Designing a nanobody against a bacterial Arm DNA-binding domain

The starting design is a 120-residue nanobody that sits across the helical face and neighbouring strands of its target, a bacterial Arm DNA-binding domain-containing protein.

Target sequence: MRSTFKVLFYLKRNKKKTQSAVPVMGRITVNGTISQFSAKLTGPERLWEVRGGRAKGRSLEADRINRHLDDIRSQLDRHYRDIRDRES

Starting nanobody: EVQLVESGGGLVQAGGSLRLSCAASGFTVSSYIMYWYRQAPGKEREWVAAINTDGNTNYADSVKGRFTISRDNSKNTVYLQMNSLKPEDTAVYYCNVLILNSRGILKDYWGQGTQVTVSS

Co-folded model of the target and the binder:
């Protein structure tokens, strides 16, 4: 059976212009099911790389953001693999 | 069923300390990133601290050096040690977990919260 697992992150843009603290959201796809969730952090819009779904640059702020996103991705990947293996 | 129950809140004077507990059931806390959030009246809920599955911790700038997140896997419980408390730490504190279920649906779970009030 084909298994699909994808996670991406994006900014929750609002009506206002540029913000220094924009919520980061995630979207997960598991075997055709799509869910959205809060990554539970904020970041400045100017640091965001849309194509990669991560903070750009080498600043401490960008590193902190990207480490947090990577931790979430790693956790979800681990749990997806566990679910897949249990359903074999 | 996933359940989070916070406790340990109360009234404390500025400069004091308080330890919050989050008792979890329905999942193993060491397998998930566990979070503490807080919400002051009239304000948005804000992130405070996180503990990763490998034990690494992260903190909001406003609490660094004063708050410590930890866990006791034998009790399936997460803690927030709060030292050097300030009036601006007054809030309802929530623990939180994000869980992917077997149907591939990702859900946010929150406890009911515990009130922390810091008097001047």
């Amino acid at each position: 059976m084909r298994s699909t697992f994808k996670v991406l992150f994006y900014l929750k843009r609002n009506k206002k212009k540029t913000q220094s603290a924009v919520p980061v959201m995630g979207r997960i796809t598991v075997n055709g099911t799509i869910s959205q969730f809060s990554a539970k952090l904020t970041g400045p819009e100017r640091l965001w790389e849309v194509r990669g779904g991560r903070a750009k640059g080498r600043s401490l702020e960008a590193d902190r953001i990207n480490r947090h996103l990577d931790d979430i991705r790693s956790q979800l990947d681990r749990h997806y693999r566990d679910i897949r293996d249990r359903e074999s | 069923e996933v359940q989070l129950v916070e406790s340990g809140g109360g009234l404390v004077q500025a400069g004091g300390s308080l330890r919050l507990s989050c008792a979890a059931s329905g999942f193993t806390v060491s397998s998930y990133i566990m979070y503490w959030y807080r919400q002051a009246p009239g304000k948005e809920r804000e992130w405070v601290a996180a503990i990763n599955t490998d034990g690494n911790t992260n903190y909001a700038d406003s609490v660094k050096g004063r708050f410590t997140i930890s866990r006791d896997n034998s009790k399936n419980t997460v803690y927030l040690q709060m030292n050097s408390l300030k009036p601006e730490d007054t809030a309802v504190y929530y623990c939180n977990v994000l869980i992917l279920n077997s149907r591939g649906i990702l859900k946010d779970y929150w406890g009911q919260g515990t009130q922390v009030t810091v008097s001047s």

Residues are numbered sequentially along each chain, without an antibody numbering scheme. The nanobody's CDR1 and CDR2 lie along a target helix, meeting D71, I72, Q75 and H79. CDR3 reaches a largely hydrophobic patch between that helix and the strands, including the target's I28, V30, F37 and L76. The binder's Y35, Y37 and D108 gather around the target's loop residue K40.

Every structure and effect on binding here is computed, and none is measured. Each round makes substitutions in the current lead, the best design so far, and is judged against it.

Round 1. Y32->Q replaces a CDR1 tyrosine that rests against the target's H79. Once it is made, the binder is predicted to grip the target more loosely than the starting design does. No reliable placement emerges for the variant. Losing the ring's contact with the histidine may contribute, though this does not show that an aromatic residue is required.

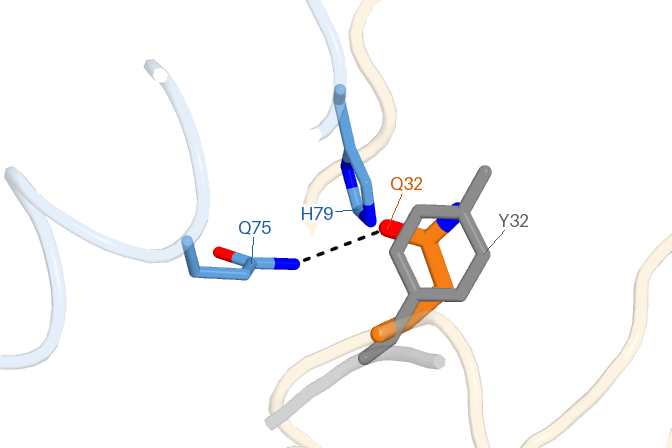
Y32->Q near target Q75 and H79, with the old side chain gray, the new one orange and target residues blue. Dashes in these pictures mark polar contacts in a single prediction; the discussion ignores those that don't recur across predictions.

Round 2. N52->Y changes a CDR2 asparagine that touches and hydrogen-bonds to the target's D71. Predicted binding holds. The tyrosine lies against D71 without the hydrogen bond, so its broader surface may compensate for the lost polar contact. The lead keeps N52.

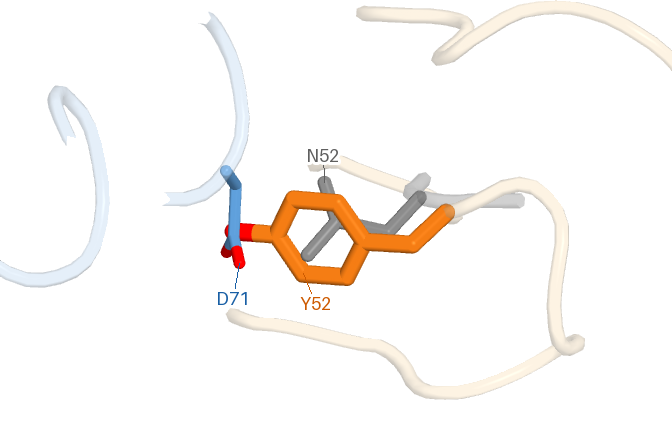
N52->Y beside target D71.

Round 3. L100->W enlarges a CDR3 leucine nestled among the target's I28, V30, H79, Y80 and I83. What this does, in the model, is reduce binding. The variant has no dependable pose, and a rigid indole is plausibly too bulky for the space leucine occupies.

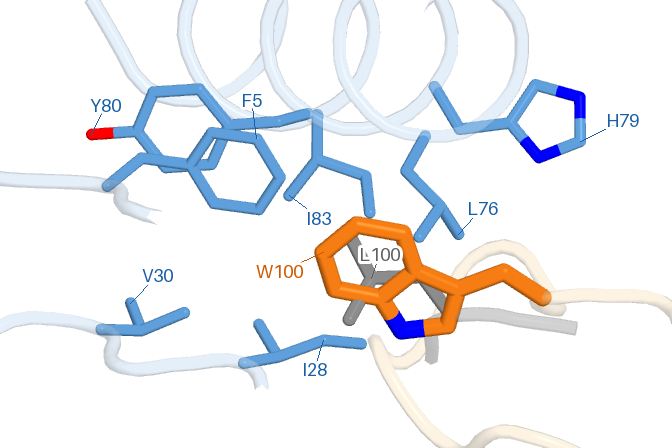
L100->W among target I28, V30, L76, H79, Y80 and I83.

Round 4. L106->V shortens a CDR3 leucine that contacts the target's I28, F37 and L76 while its backbone hydrogen-bonds to S35. The substitution is predicted to favor complex formation. Valine keeps all those partners, and the binder's L98 gains a backbone hydrogen bond to the target's Q75. A compact, beta-branched residue may suit a backbone running beside a strand and let the loop settle closer. This variant becomes the current lead.

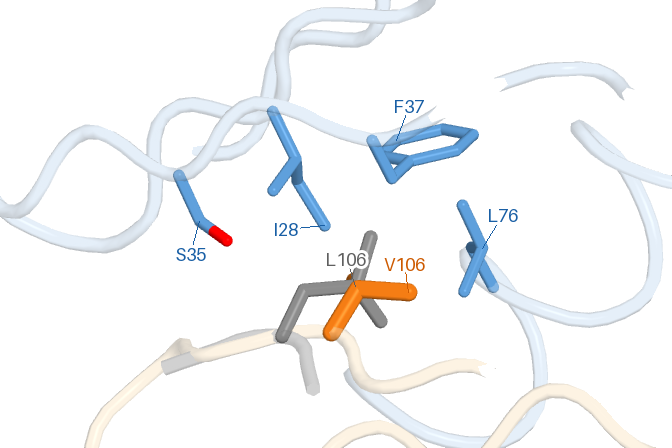
L106->V with target I28, S35, F37 and L76.

Round 5. R103->Y swaps a CDR3 arginine that only grazes the target's T33. With it, the binder is expected to grip about as tightly as the current lead does. Tyrosine is just as distant from T33, suggesting that this side chain contributes little. R103 stays.

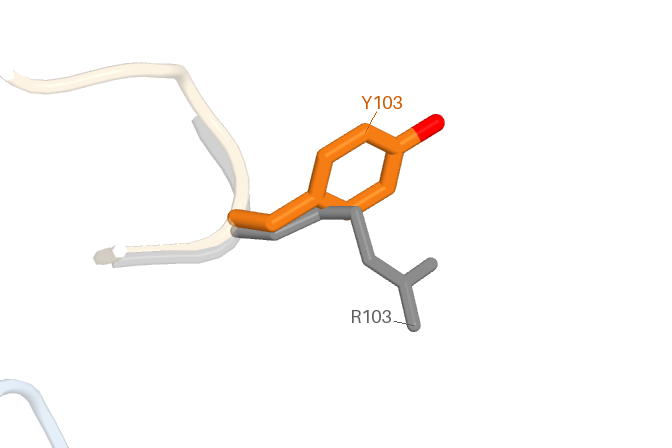
R103->Y, with no target residue close enough to be drawn.

Round 6. R103->Q/V106->G changes that same arginine along with the valine lying against the target's I28, F37 and L76. Predicted binding worsens sharply, and the model cannot place the binder with confidence. Glycine removes a hydrophobic side chain and loosens the backbone, making it the likelier cause, but neither substitution is tested alone.

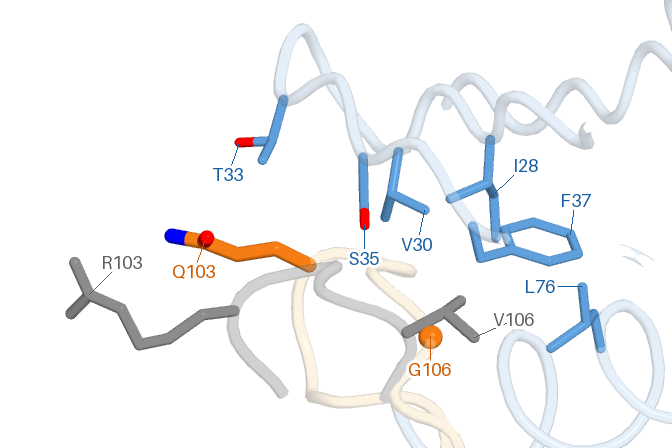
R103->Q/V106->G laid onto the earlier design's pose, near target I28, T33, S35, F37 and L76.

Round 7. S102->R lengthens a CDR3 serine at the fringe of the target's I83 and E87. Its computed effect, basically, is to leave binding as it was. Arginine forms a salt bridge with E87, while the binder's L98 loses its backbone hydrogen bond to Q75. The two may offset each other, or an exposed salt bridge may simply be worth little. The lead is unchanged.

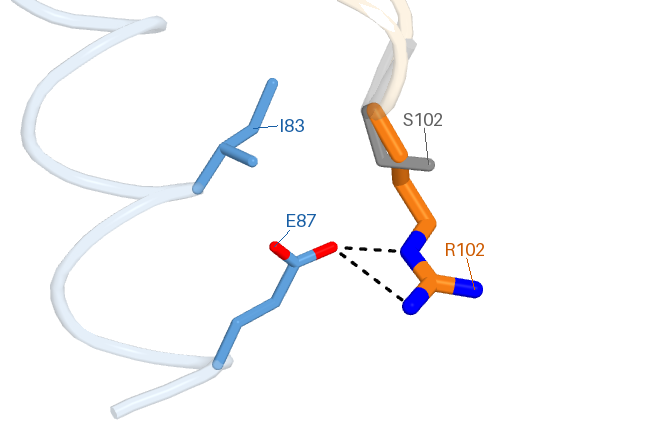
S102->R beside target I83 and E87.

Round 8. S31->V alters a CDR1 serine whose backbone hydrogen-bonds to the target's H79. The prediction is that complex formation is unaffected. Valine keeps the bond, as makes sense for a contact that does not use the side chain. The lead retains serine.

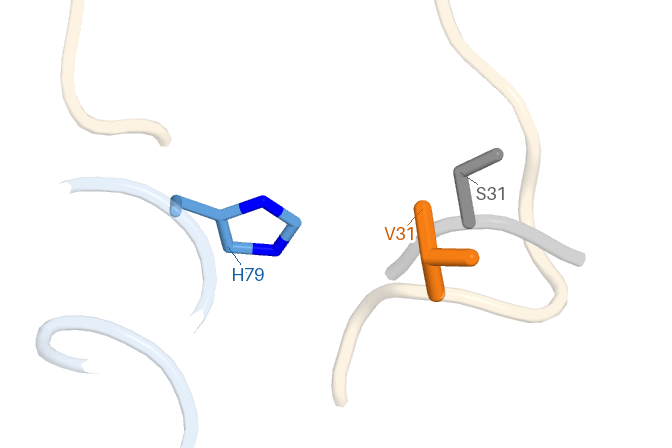
S31->V next to target H79.

Round 9. I105->P replaces a CDR3 isoleucine that skims the target's T33 and S35. Once it is made, the binder is predicted to grip far more loosely than the current lead does. No trustworthy pose remains. The side chain had little contact to lose, so the backbone is the likely explanation: proline lacks an amide hydrogen and restricts the chain just before V106 bonds to the target's strand.

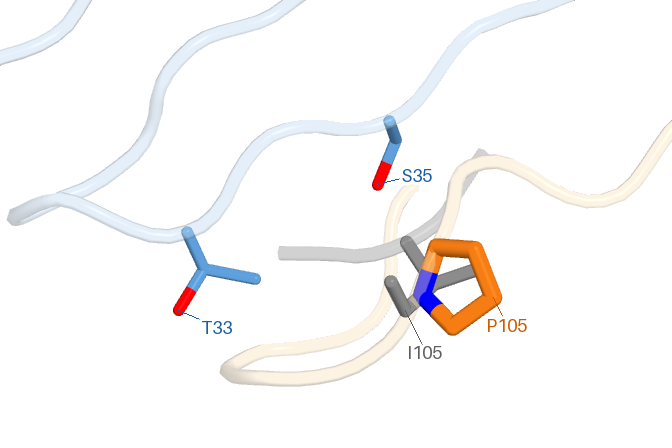
I105->P near target T33 and S35.

Round 10. S102->R/R103->K changes two CDR3 residues with only glancing contacts, the serine to the target's I83 and E87 and the arginine to T33. Modelled binding holds. R102 now leans on I83 without the salt bridge seen earlier, and K103 stays at the edge of T33. This part of the loop appears tolerant of long, charged side chains, but neither is carried forward.

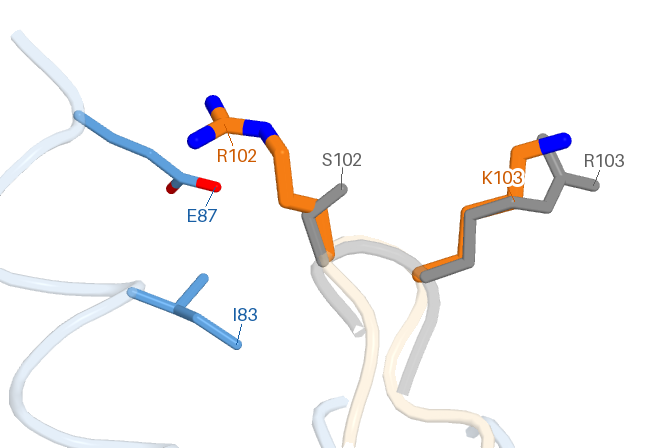
S102->R/R103->K with target I83 and E87.

Round 11. G104->H adds a side chain where CDR3 passes lightly over the target's I28, V30, T33 and S35. What this does, by prediction, is boost binding. Histidine settles against the target's V30 and Y80, although the binder's L100 loses contact with I28. The ring probably fills space that glycine left empty between strand and helix. The variant, which also carries V106, becomes the current lead.

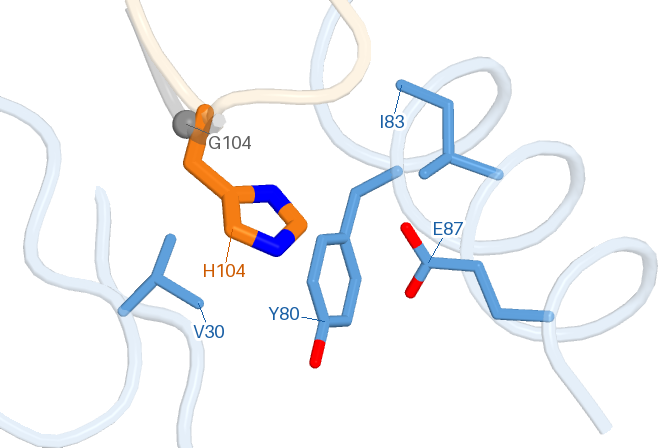
G104->H with target V30, Y80, I83 and E87.

Round 12. D108->M removes a CDR3 aspartate that sits against the target's K40 and forms a salt bridge with it. In the model, this strongly disfavors complex formation, leaving no convincing placement. Methionine cannot balance the lysine's charge, which suggests that this pairing helps anchor the binder.

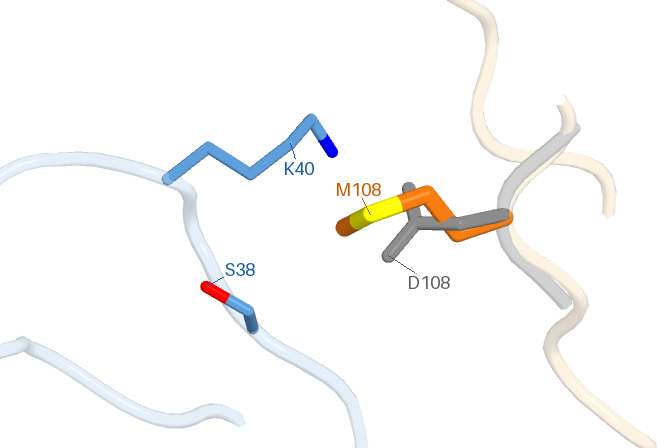
D108->M laid onto the earlier design's pose, beside target S38 and K40.

Round 13. Y32->N returns to the CDR1 tyrosine, now resting on the target's Q75 and H79. The binder is expected to grip about as tightly as the current lead does. Asparagine hydrogen-bonds to H79, and the binder's L100 gains a backbone bond to H79 and regains I28. Meanwhile, S31 loses its bond to H79 and Y37 loses its hold on K40. These trades may cancel. The ring is evidently replaceable, and asparagine's shorter reach may suit H79 better than glutamine's did, though that was tested in an earlier lead. Y32 stays.

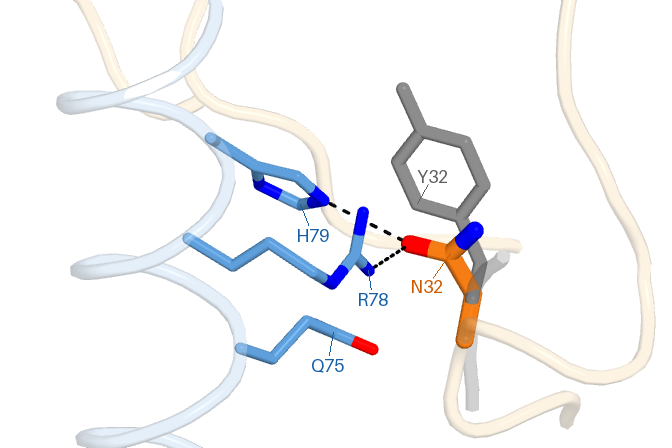
Y32->N with target Q75, R78 and H79.

Round 14. L100->K puts a charge in place of the CDR3 leucine that contacts the target's H79, Y80 and I83. Predicted binding worsens greatly, with no reliable pose. Burying an amino group in this largely hydrophobic site is probably costly.

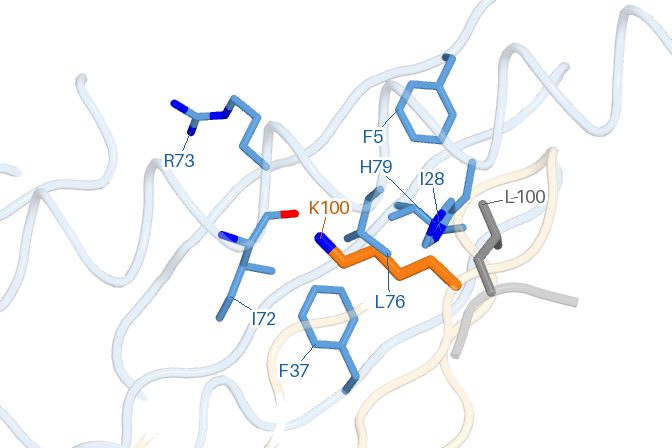
L100->K laid onto the earlier design's pose, among target F5, I28, F37, L76 and H79.

Round 15. L100->I moves the branch point of the same leucine, which lies against the target's H79, Y80 and I83. The computed effect is to reduce binding. Isoleucine keeps H79 but touches I28 and L76 instead of Y80 and I83. Since the two residues match in size and are both hydrophobic, shape seems to matter here too.

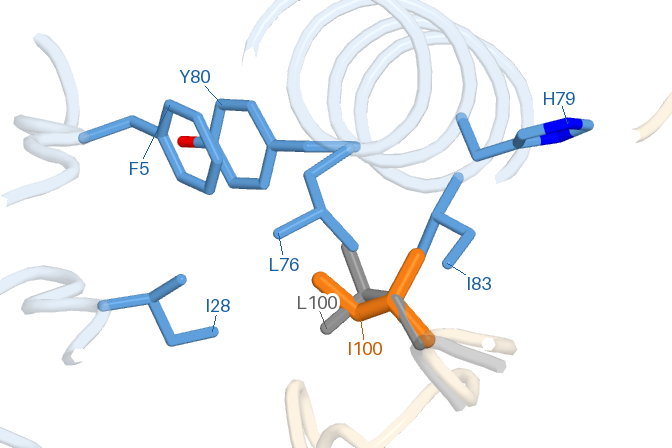
L100->I among target I28, L76, H79, Y80 and I83.

Round 16. L100->N offers the target's H79, Y80 and I83 a polar amide in place of that leucine. This is predicted to strongly disfavor complex formation, and the binder's position becomes uncertain. Asparagine branches like leucine but probably pays a price for shedding water. Taken together, the variants suggest that the site wants both leucine's shape and its hydrophobicity.

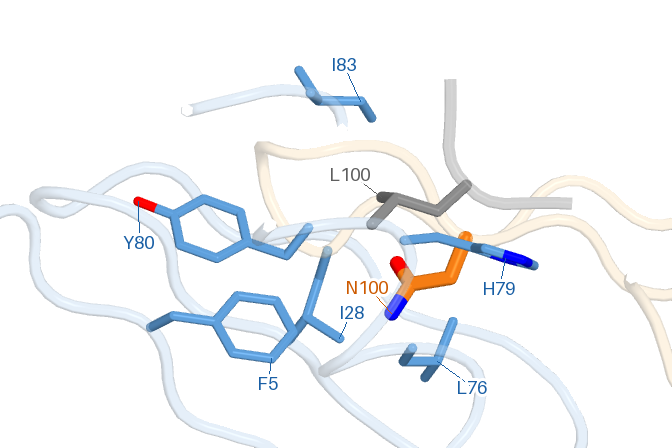
L100->N laid onto the earlier design's pose, near target I28, L76, H79, Y80 and I83.

Round 17. S31->E/N58->D changes the CDR1 serine whose backbone bonds to the target's H79 and a CDR2 asparagine with no consistent target contact. Once both are made, the binder is predicted to grip more tightly than the current lead does. E31 makes backbone hydrogen bonds to R78 and H79, and D58 forms a salt bridge with the target's R64. The binder's Y35 gains a hydrogen bond to H68, Y59 gains a backbone bond to R64, and N52 presses against D71. Around the target's K40, Y37 loses a hydrogen bond and N96 and D108 lose close packing. Acidic residues plausibly suit this arginine-bearing helix, though neither substitution can be credited alone. Both enter the new lead.

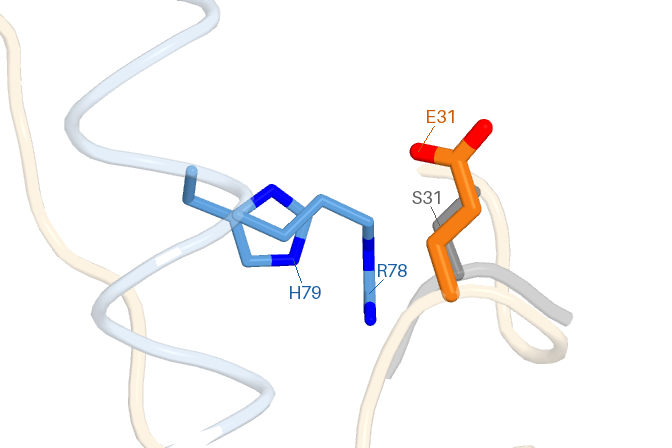
The S31->E substitution beside target R78 and H79.

Round 18. Y59->K replaces a CDR2 tyrosine whose backbone hydrogen-bonds to the target's R64. Modelled binding holds. Lysine preserves that bond, while the binder's N52 loses its packing against D71. The side chain at 59 seems to matter little, and the lead keeps tyrosine.

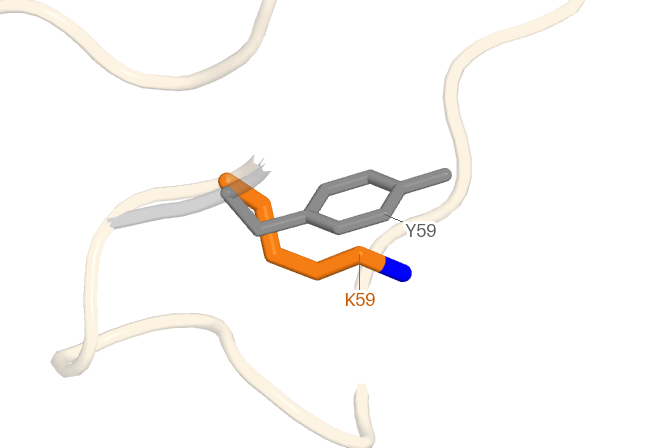
Y59->K, with no target residue near enough to be drawn.

Round 19. N101->W/S102->Y places large aromatics where CDR3 brushes the target's I83 and, through the serine, E87. What this does, in the model, is reduce binding severely. Both rings make only marginal contact with I83. The binder's D58 switches from the target's R64 to R67, and the hydrogen bonds from Y59 to R64 and N96 to K40 disappear, while I33 gains contact with Q75 and Y37 bonds to the K40 backbone. The rings may shift the whole binder, but the contacts do not clearly explain so large a drop or single out either substitution.

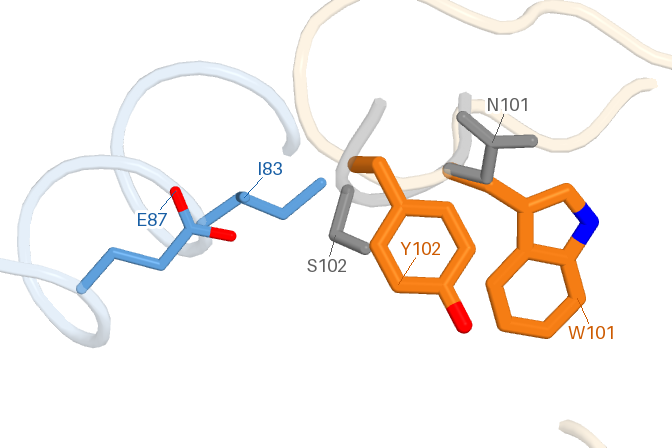
N101->W/S102->Y near target I83 and E87.

The best design overall is the lead from round 17, carrying S31->E/N58->D/G104->H/L106->V. It is predicted to bind far better than the starting design, with a confidently modelled interface.

Final nanobody: EVQLVESGGGLVQAGGSLRLSCAASGFTVSEYIMYWYRQAPGKEREWVAAINTDGNTDYADSVKGRFTISRDNSKNTVYLQMNSLKPEDTAVYYCNVLILNSRHIVKDYWGQGTQVTVSS

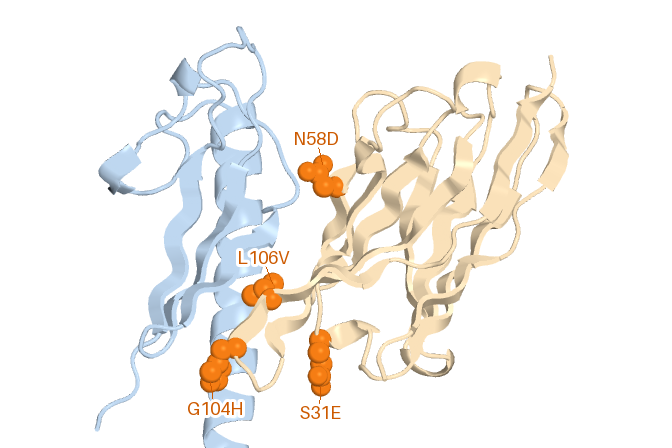
The final complex, with the target pale blue, the binder pale orange and side chains that differ from the start as orange spheres.

So what does this target want from a binder? The predictions favor a CDR3 fitted closely to the patch between helix and strands: leucine at 100 against the target's Y80 and I83, histidine at 104 against V30 and Y80, and a compact valine at 106 against I28 and F37, with its backbone bonded to S35. They also favor aspartate at 108 to pair with the target's K40, which the binder's Y35, Y37, N96 and L98 surround.

Along the helix, the binder's Y32, I33 and N52 cover the stretch from D71 to H79, and the predictions favor the acidic pair E31 and D58, the latter facing the target's R64. The binder's own K64 sits close to that arginine, a possible repulsion that remains untested. Binder positions 52, 59, 102 and 103 tolerate the single substitutions tried, with no predicted gain.

The predictions argue against bulky, polar, charged or differently branched replacements for L100, proline at 105, glutamine at 32 and losing the charge at 108. They also disfavor glycine at 106 combined with glutamine at 103, and large aromatics at 101 and 102 together.